Scientist: The target is an ArnR1-like winged helix-turn-helix domain-containing protein from Archaeoglobales: MQWIRILEFLWKRGESELKEIAKNIRVPEVVVKLEVERMKEKGFVNVDNEKVKISEKGLKELQKYVKRI

The starting binder is this nanobody, numbered sequentially along its chain: QVQLVESGGGLVQAGGSLKVSCAASGRTSSISRMAWFRQAPGKEREFVSGIFRSGRTFYADSVKGRFTISRDNTKNTVSLQMDSLKPEDTAVYYCAAEDLSGPLGIGIEGFDYWGQGTQVTVSS

This is the structural model for those sequences.
Amino acid sequence: MQWIRILEFLWKRGESELKEIAKNIRVPEVVVKLEVERMKEKGFVNVDNEKVKISEKGLKELQKYVKRI
Amino acid sequence: QVQLVESGGGLVQAGGSLKVSCAASGRTSSISRMAWFRQAPGKEREFVSGIFRSGRTFYADSVKGRFTISRDNTKNTVSLQMDSLKPEDTAVYYCAAEDLSGPLGIGIEGFDYWGQGTQVTVSS
């Protein structure tokens, strides 16, 4: 479940670039790009100039699967 | 709220080409990514190719370079042009779509809508 790991990272570290996300969660950048595109289309993240930020909708989705962080 | 209907399947000789299509109806403005999956007899359903609303495409390694996915957002159709077909491409091909408003989900792919499939048979 790569999207959970991506959102957890963004929640903890804030707005981050695709390369930074991929490096820190140890997932290939191409996989991160695909998951971020999916999440962007559905409104779970905002993307500006390759910087990714978790949205309020994204935080609510993450909270369904991640208790008390 | 979205129905998907595949068409264009059939029998083709190895090395040949075939195009399958998927028409979406209902609340089609709510569709995010669309994809093709396939299932051969005795095997698990596997991902083949996908396309985002933006037009960004992605492919399974086994079909990269031979298959081309395309999407017409005006007609709400997705197509898969299959070239250089091999007997191992024989399968039922399923169209799938993800809803913009649906959850991201765990385990099962995140596709909300599925067609009934179209048979593609590649003979030696």

What does the site look like?

Colleague: Every structure and effect here is predicted by computer, not measured. The site is mostly helical. One target helix presents Lys33, Leu34, Glu37, Arg38, Met39, Glu41 and Lys42, with Trp3, Glu61 and the loop residue Phe44 also contributing. We compare each substitution with the parent, the best design so far.

Scientist: The first round is R33D, in CDR1. What happens?

Colleague: It is expected to be a much weaker binder. The binder's Arg33 packs against the target's Arg38 despite their like charges. Aspartate offers the opposite charge, yet no reliable pose emerges. Its short side chain may be unable to replace that packing.

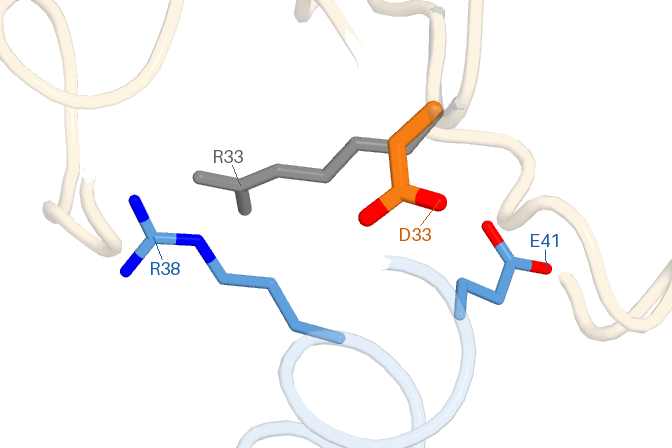
R33D overlaid on the parent's pose near target Arg38 and Glu41, with the old side chain gray, the new one orange and target residues blue. Here and below, any dashes link polar atoms that lie close in one sampled model; the text follows the consensus of the predictions, so the two can differ.

Scientist: What about E98Q, in CDR3?

Colleague: Expect a much weaker binder. The binder's Glu98 packs against target Arg38 and Lys42 and forms salt bridges with both. Glutamine keeps the shape but drops the charge, and the complex becomes uncertain, suggesting those bridges matter.

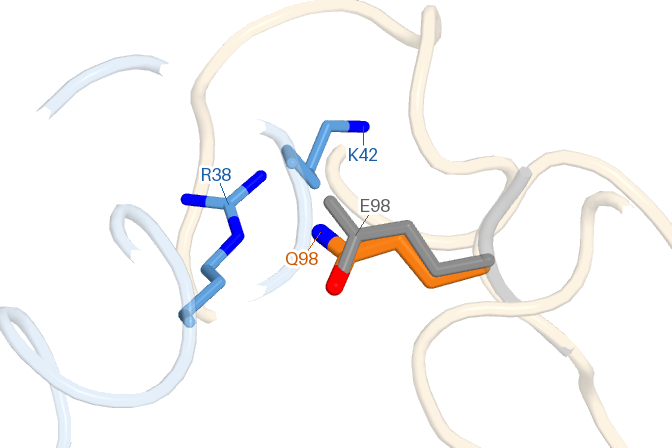
E98Q overlaid on the parent's pose, with target Arg38 and Lys42.

Scientist: And E98D?

Colleague: Predicted binding is again far weaker, with no dependable pose. Aspartate keeps the charge but is one carbon shorter, so bridging target Arg38 and Lys42 probably takes reach as well.

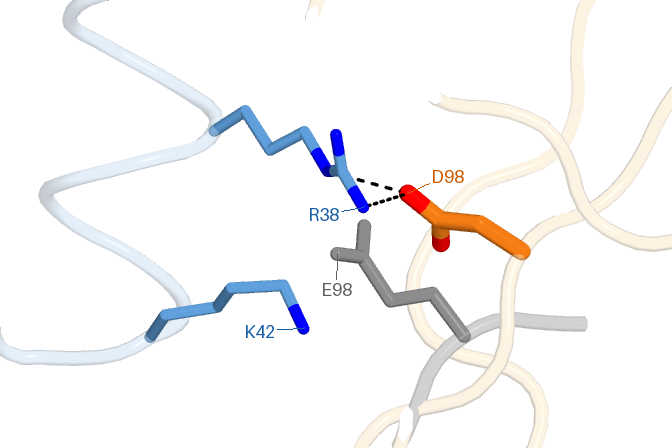
E98D beside target Arg38 and Lys42.

Scientist: How does F52I, in CDR2, fare?

Colleague: It comes out as a much weaker binder in the prediction. The binder's Phe52 rests against target Leu34, Glu37, Arg38 and Glu41, whose carbon chains can support a flat ring. Branched isoleucine probably covers that surface poorly, and its placement is uncertain.

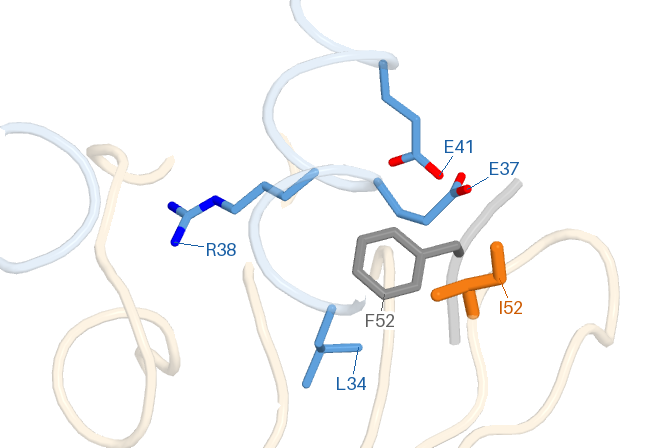
F52I with target Leu34, Glu37, Arg38 and Glu41.

Scientist: And F52L?

Colleague: That is expected to be a weaker binder, though the drop is smaller than with isoleucine. Leucine branches where phenylalanine does and may mimic it more closely, but it lacks the ring and also yields no trustworthy pose.

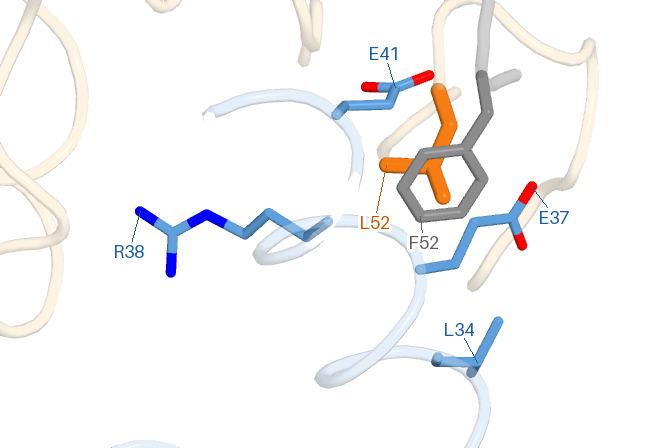
F52L with target Leu34, Glu37, Arg38 and Glu41.

Scientist: What does R56M do, also in CDR2?

Colleague: It is expected to be a stronger binder and becomes the parent. The binder's Arg56 packs on target Glu37 but brings a positive charge near target Lys33. Neutral methionine lies against both, plausibly relieving repulsion while adding contact. Elsewhere, binder Gly105 loses its backbone hydrogen bond to target Trp3, and binder Ile106 leaves target Met1.

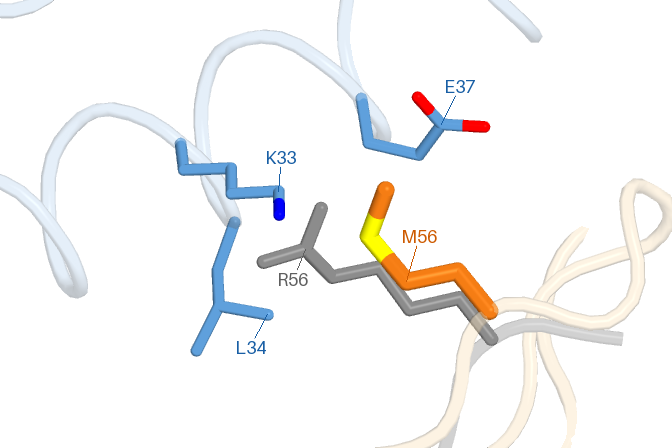
R56M with target Lys33, Leu34 and Glu37.

Scientist: What comes of R33Y?

Colleague: A much weaker binder is predicted. Tyrosine keeps the packing on target Arg38 and adds Leu34, while binder Phe58 gains target Val30 and Lys33. But binder Arg53 and Ser54 lose their backbone hydrogen bonds to target Glu41, and Ser54 its bond to Glu37. The binder seems to shift, and the extra packing apparently doesn't compensate.

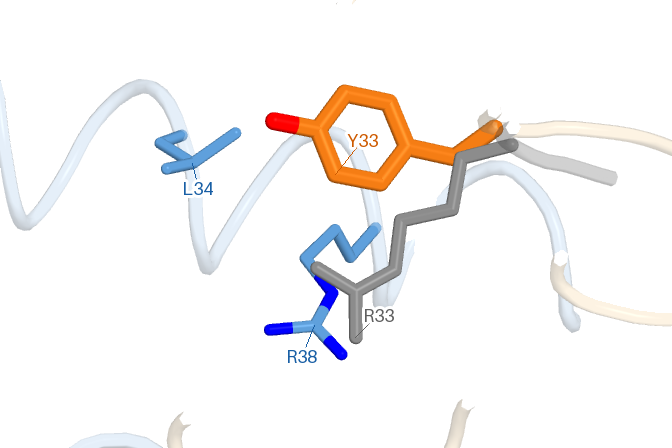
R33Y with target Leu34 and Arg38.

Scientist: And L100S, in CDR3?

Colleague: The prediction is a stronger binder, so the parent now carries R56M+L100S. The binder's Leu100 packs on target Glu41, whereas serine only grazes Glu41, Lys42 and Lys57. Binder Leu104 also stops packing on Lys42. These contacts don't explain the gain, though a small polar residue may suit such charged surroundings.

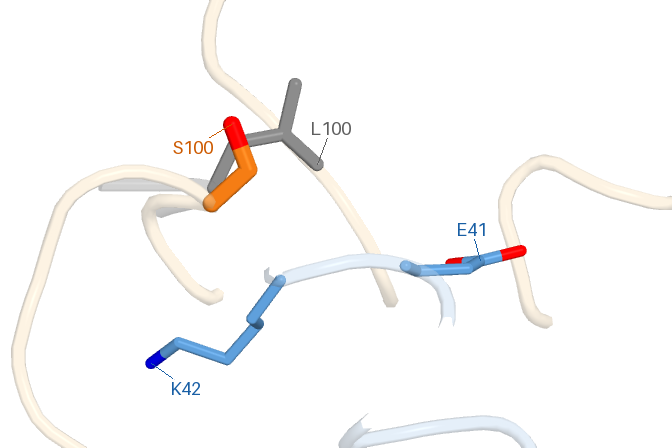
L100S with target Glu41 and Lys42.

Scientist: How about F52H?

Colleague: It should be a far weaker binder, by prediction, and no clear pose forms. Histidine is aromatic but smaller and more polar. Together with the isoleucine and leucine results, this suggests the patch around target Leu34 and Arg38 prefers a broad nonpolar ring.

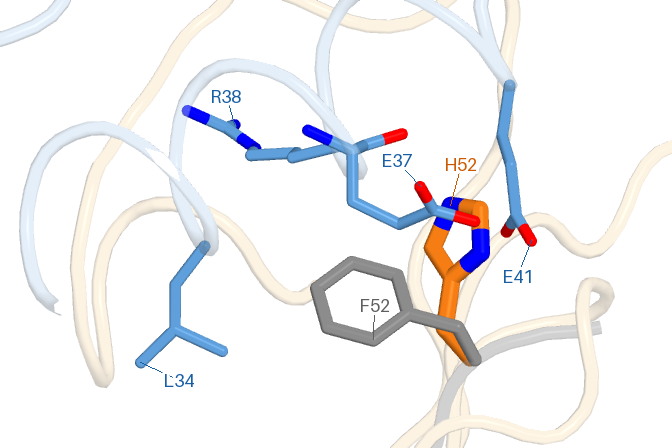
F52H overlaid on the parent's pose, with target Leu34, Glu37, Arg38 and Glu41.

Scientist: What happens with R33L?

Colleague: Modelled binding is much weaker. Leucine still packs on target Arg38, and binder Ser32 and Phe58 gain contacts, but the same CDR2 hydrogen bonds to target Glu37 and Glu41 vanish as with tyrosine. Packing alone seems insufficient, so arginine's length and polar tip may help hold the binder in position.

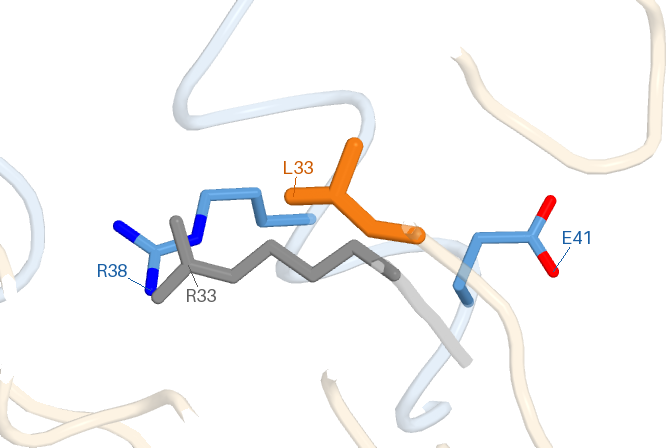
R33L with target Arg38 and Glu41.

Scientist: And L104I, in CDR3?

Colleague: It is expected to be a much weaker binder. The binder's Leu104 nestles among target Trp3, Arg38, Met39, Phe44 and Glu61, with backbone hydrogen bonds to Arg38 and Glu61. Isoleucine packs only on Trp3, Lys42 and Phe44 and loses both bonds. Target Lys42 also loses its packing with binder Glu98 and its backbone hydrogen bond with binder Pro103. The two side chains are the same size, so shape is the likely cause.

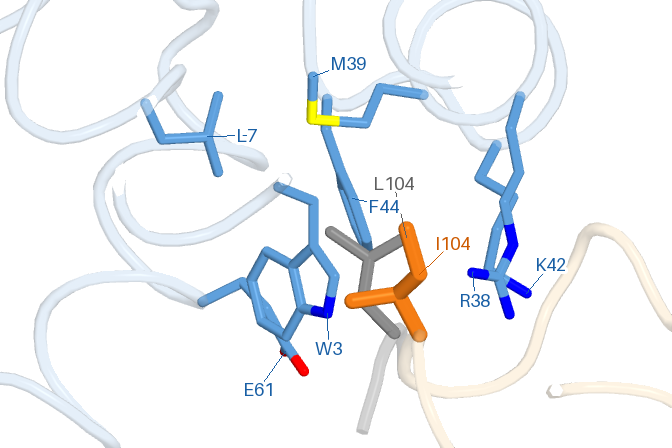
L104I among target Trp3, Leu7, Arg38, Met39, Lys42, Phe44 and Glu61.

Scientist: What does F58Y do, in CDR2?

Colleague: It gives a stronger predicted binder and joins R56M+L100S in the parent. Both rings pack on target Leu34. The added hydroxyl makes no evident new contact, so the reason is unclear.

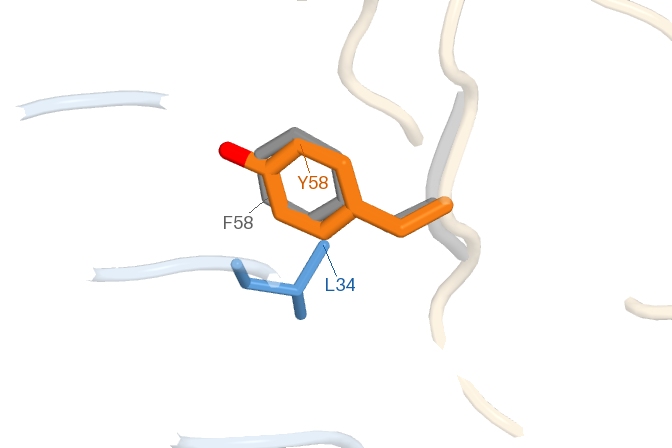
F58Y beside target Leu34.

Scientist: How does E109L, in CDR3, turn out?

Colleague: Weaker binding is expected. Neither side chain touches the target consistently. However, binder Leu104 loses its backbone hydrogen bonds to target Arg38 and Glu61, while binder Gly105 gains one to Arg38 and binder Ile106 touches target Met1. Glu109 may therefore help shape the loop.

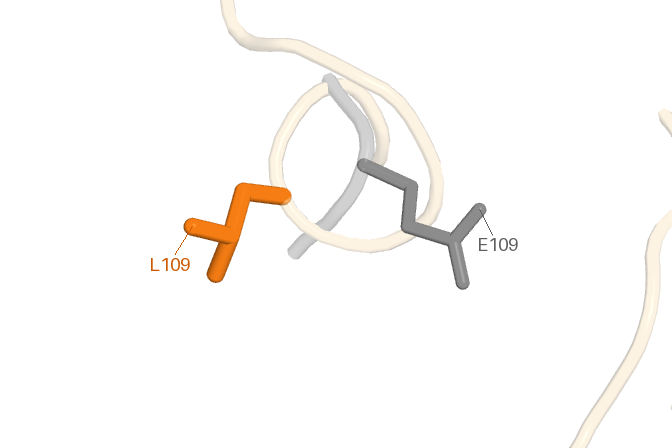
E109L with the parent overlaid on the new pose, and no target residue near enough to draw.

Scientist: And S101K, in the same loop?

Colleague: Predicted binding is essentially unchanged, and the parent keeps serine. Either residue only brushes target Lys57, probably too lightly for the added charge to matter.

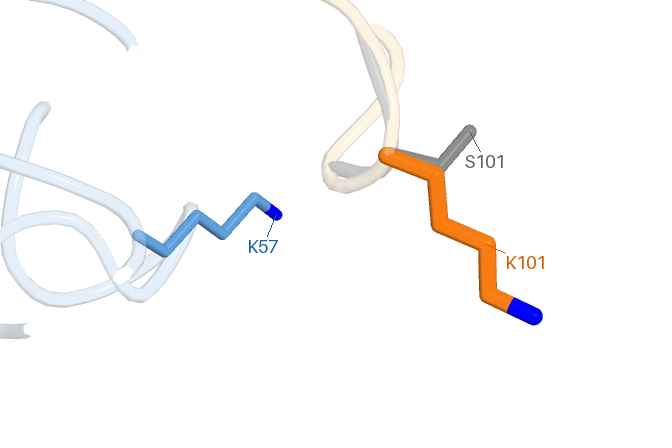
S101K near target Lys57.

Scientist: What does E98Q do in the present parent?

Colleague: Here too it is expected to be a much weaker binder. This time there is a pose to inspect: glutamine packs on target Arg38, but both salt bridges and the packing on Lys42 are gone. Binder Ser32 and Asp99 gain hydrogen bonds to Arg38, and binder Ser100 to Lys42, while binder Arg53 and Ser54 lose theirs to target Glu41. The new bonds seem a poor replacement for the charge pairing.

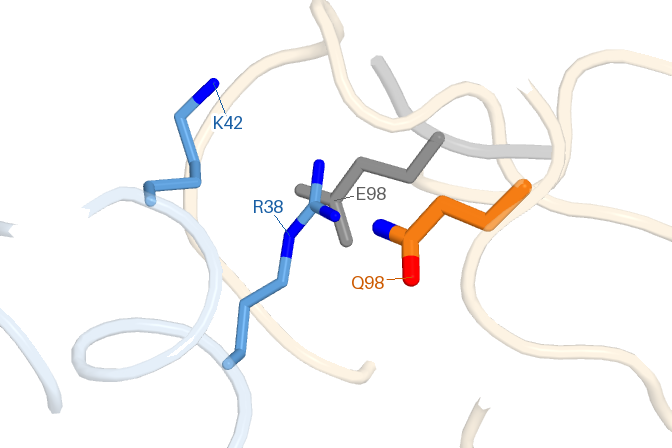
E98Q with target Arg38 and Lys42.

Scientist: And L104F?

Colleague: The prediction points to a much weaker binder. Phenylalanine keeps leucine's packing on target Trp3, Arg38, Met39 and Phe44, adds Lys42, and retains the backbone hydrogen bond to Glu61. The bond to Arg38 goes, as does binder Pro103's to Lys42. As with isoleucine, a different shape may disturb the loop's backbone.

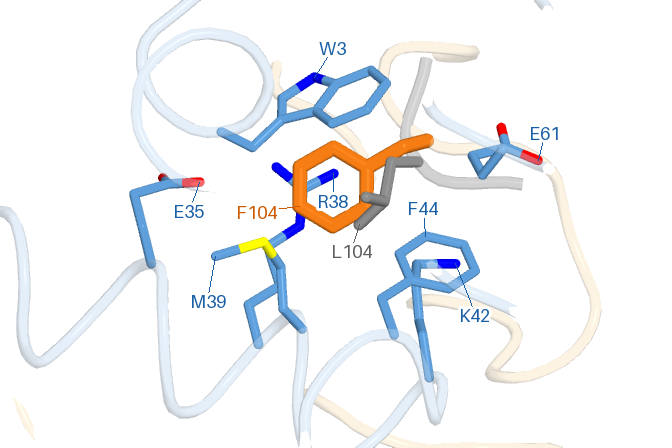
L104F among target Trp3, Glu35, Arg38, Met39, Lys42, Phe44 and Glu61.

Scientist: Which design is best overall?

Colleague: R56M+L100S+F58Y is expected to be a much stronger binder than the start, and its interface is predicted with confidence. Its sequence is: QVQLVESGGGLVQAGGSLKVSCAASGRTSSISRMAWFRQAPGKEREFVSGIFRSGMTYYADSVKGRFTISRDNTKNTVSLQMDSLKPEDTAVYYCAAEDSSGPLGIGIEGFDYWGQGTQVTVSS

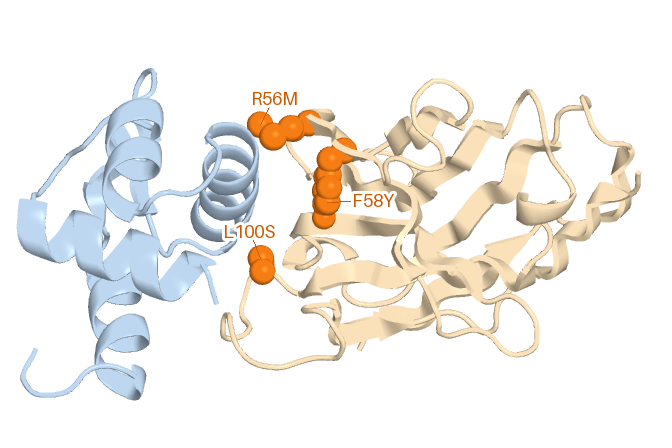
The final complex, with the target pale blue, the binder pale orange and the side chains that differ from the start as orange spheres.

Scientist: So what does this target want from a binder?

Colleague: The predictions favor an interface carried by four binder residues. Glu98 supplies a negative charge with enough reach for target Arg38 and Lys42. Phe52 lays a nonpolar ring across target Leu34, Glu37, Arg38 and Glu41. Leu104 fits among target Trp3, Met39 and Phe44. Arg33 packs on target Arg38 and outperforms the acidic, aromatic and aliphatic alternatives tried.

Around that core, they favor neutral methionine at binder position 56, beside target Lys33, small polar serine at 100 and tyrosine at 58, while 101 tolerates serine or lysine. They argue against shortening or neutralizing Glu98, reshaping Phe52 or Leu104, and putting leucine at 109. They also disfavor extra packing that costs CDR2's hydrogen bonds to target Glu37 and Glu41, or CDR3's backbone hydrogen bonds to target Arg38, Lys42 and Glu61.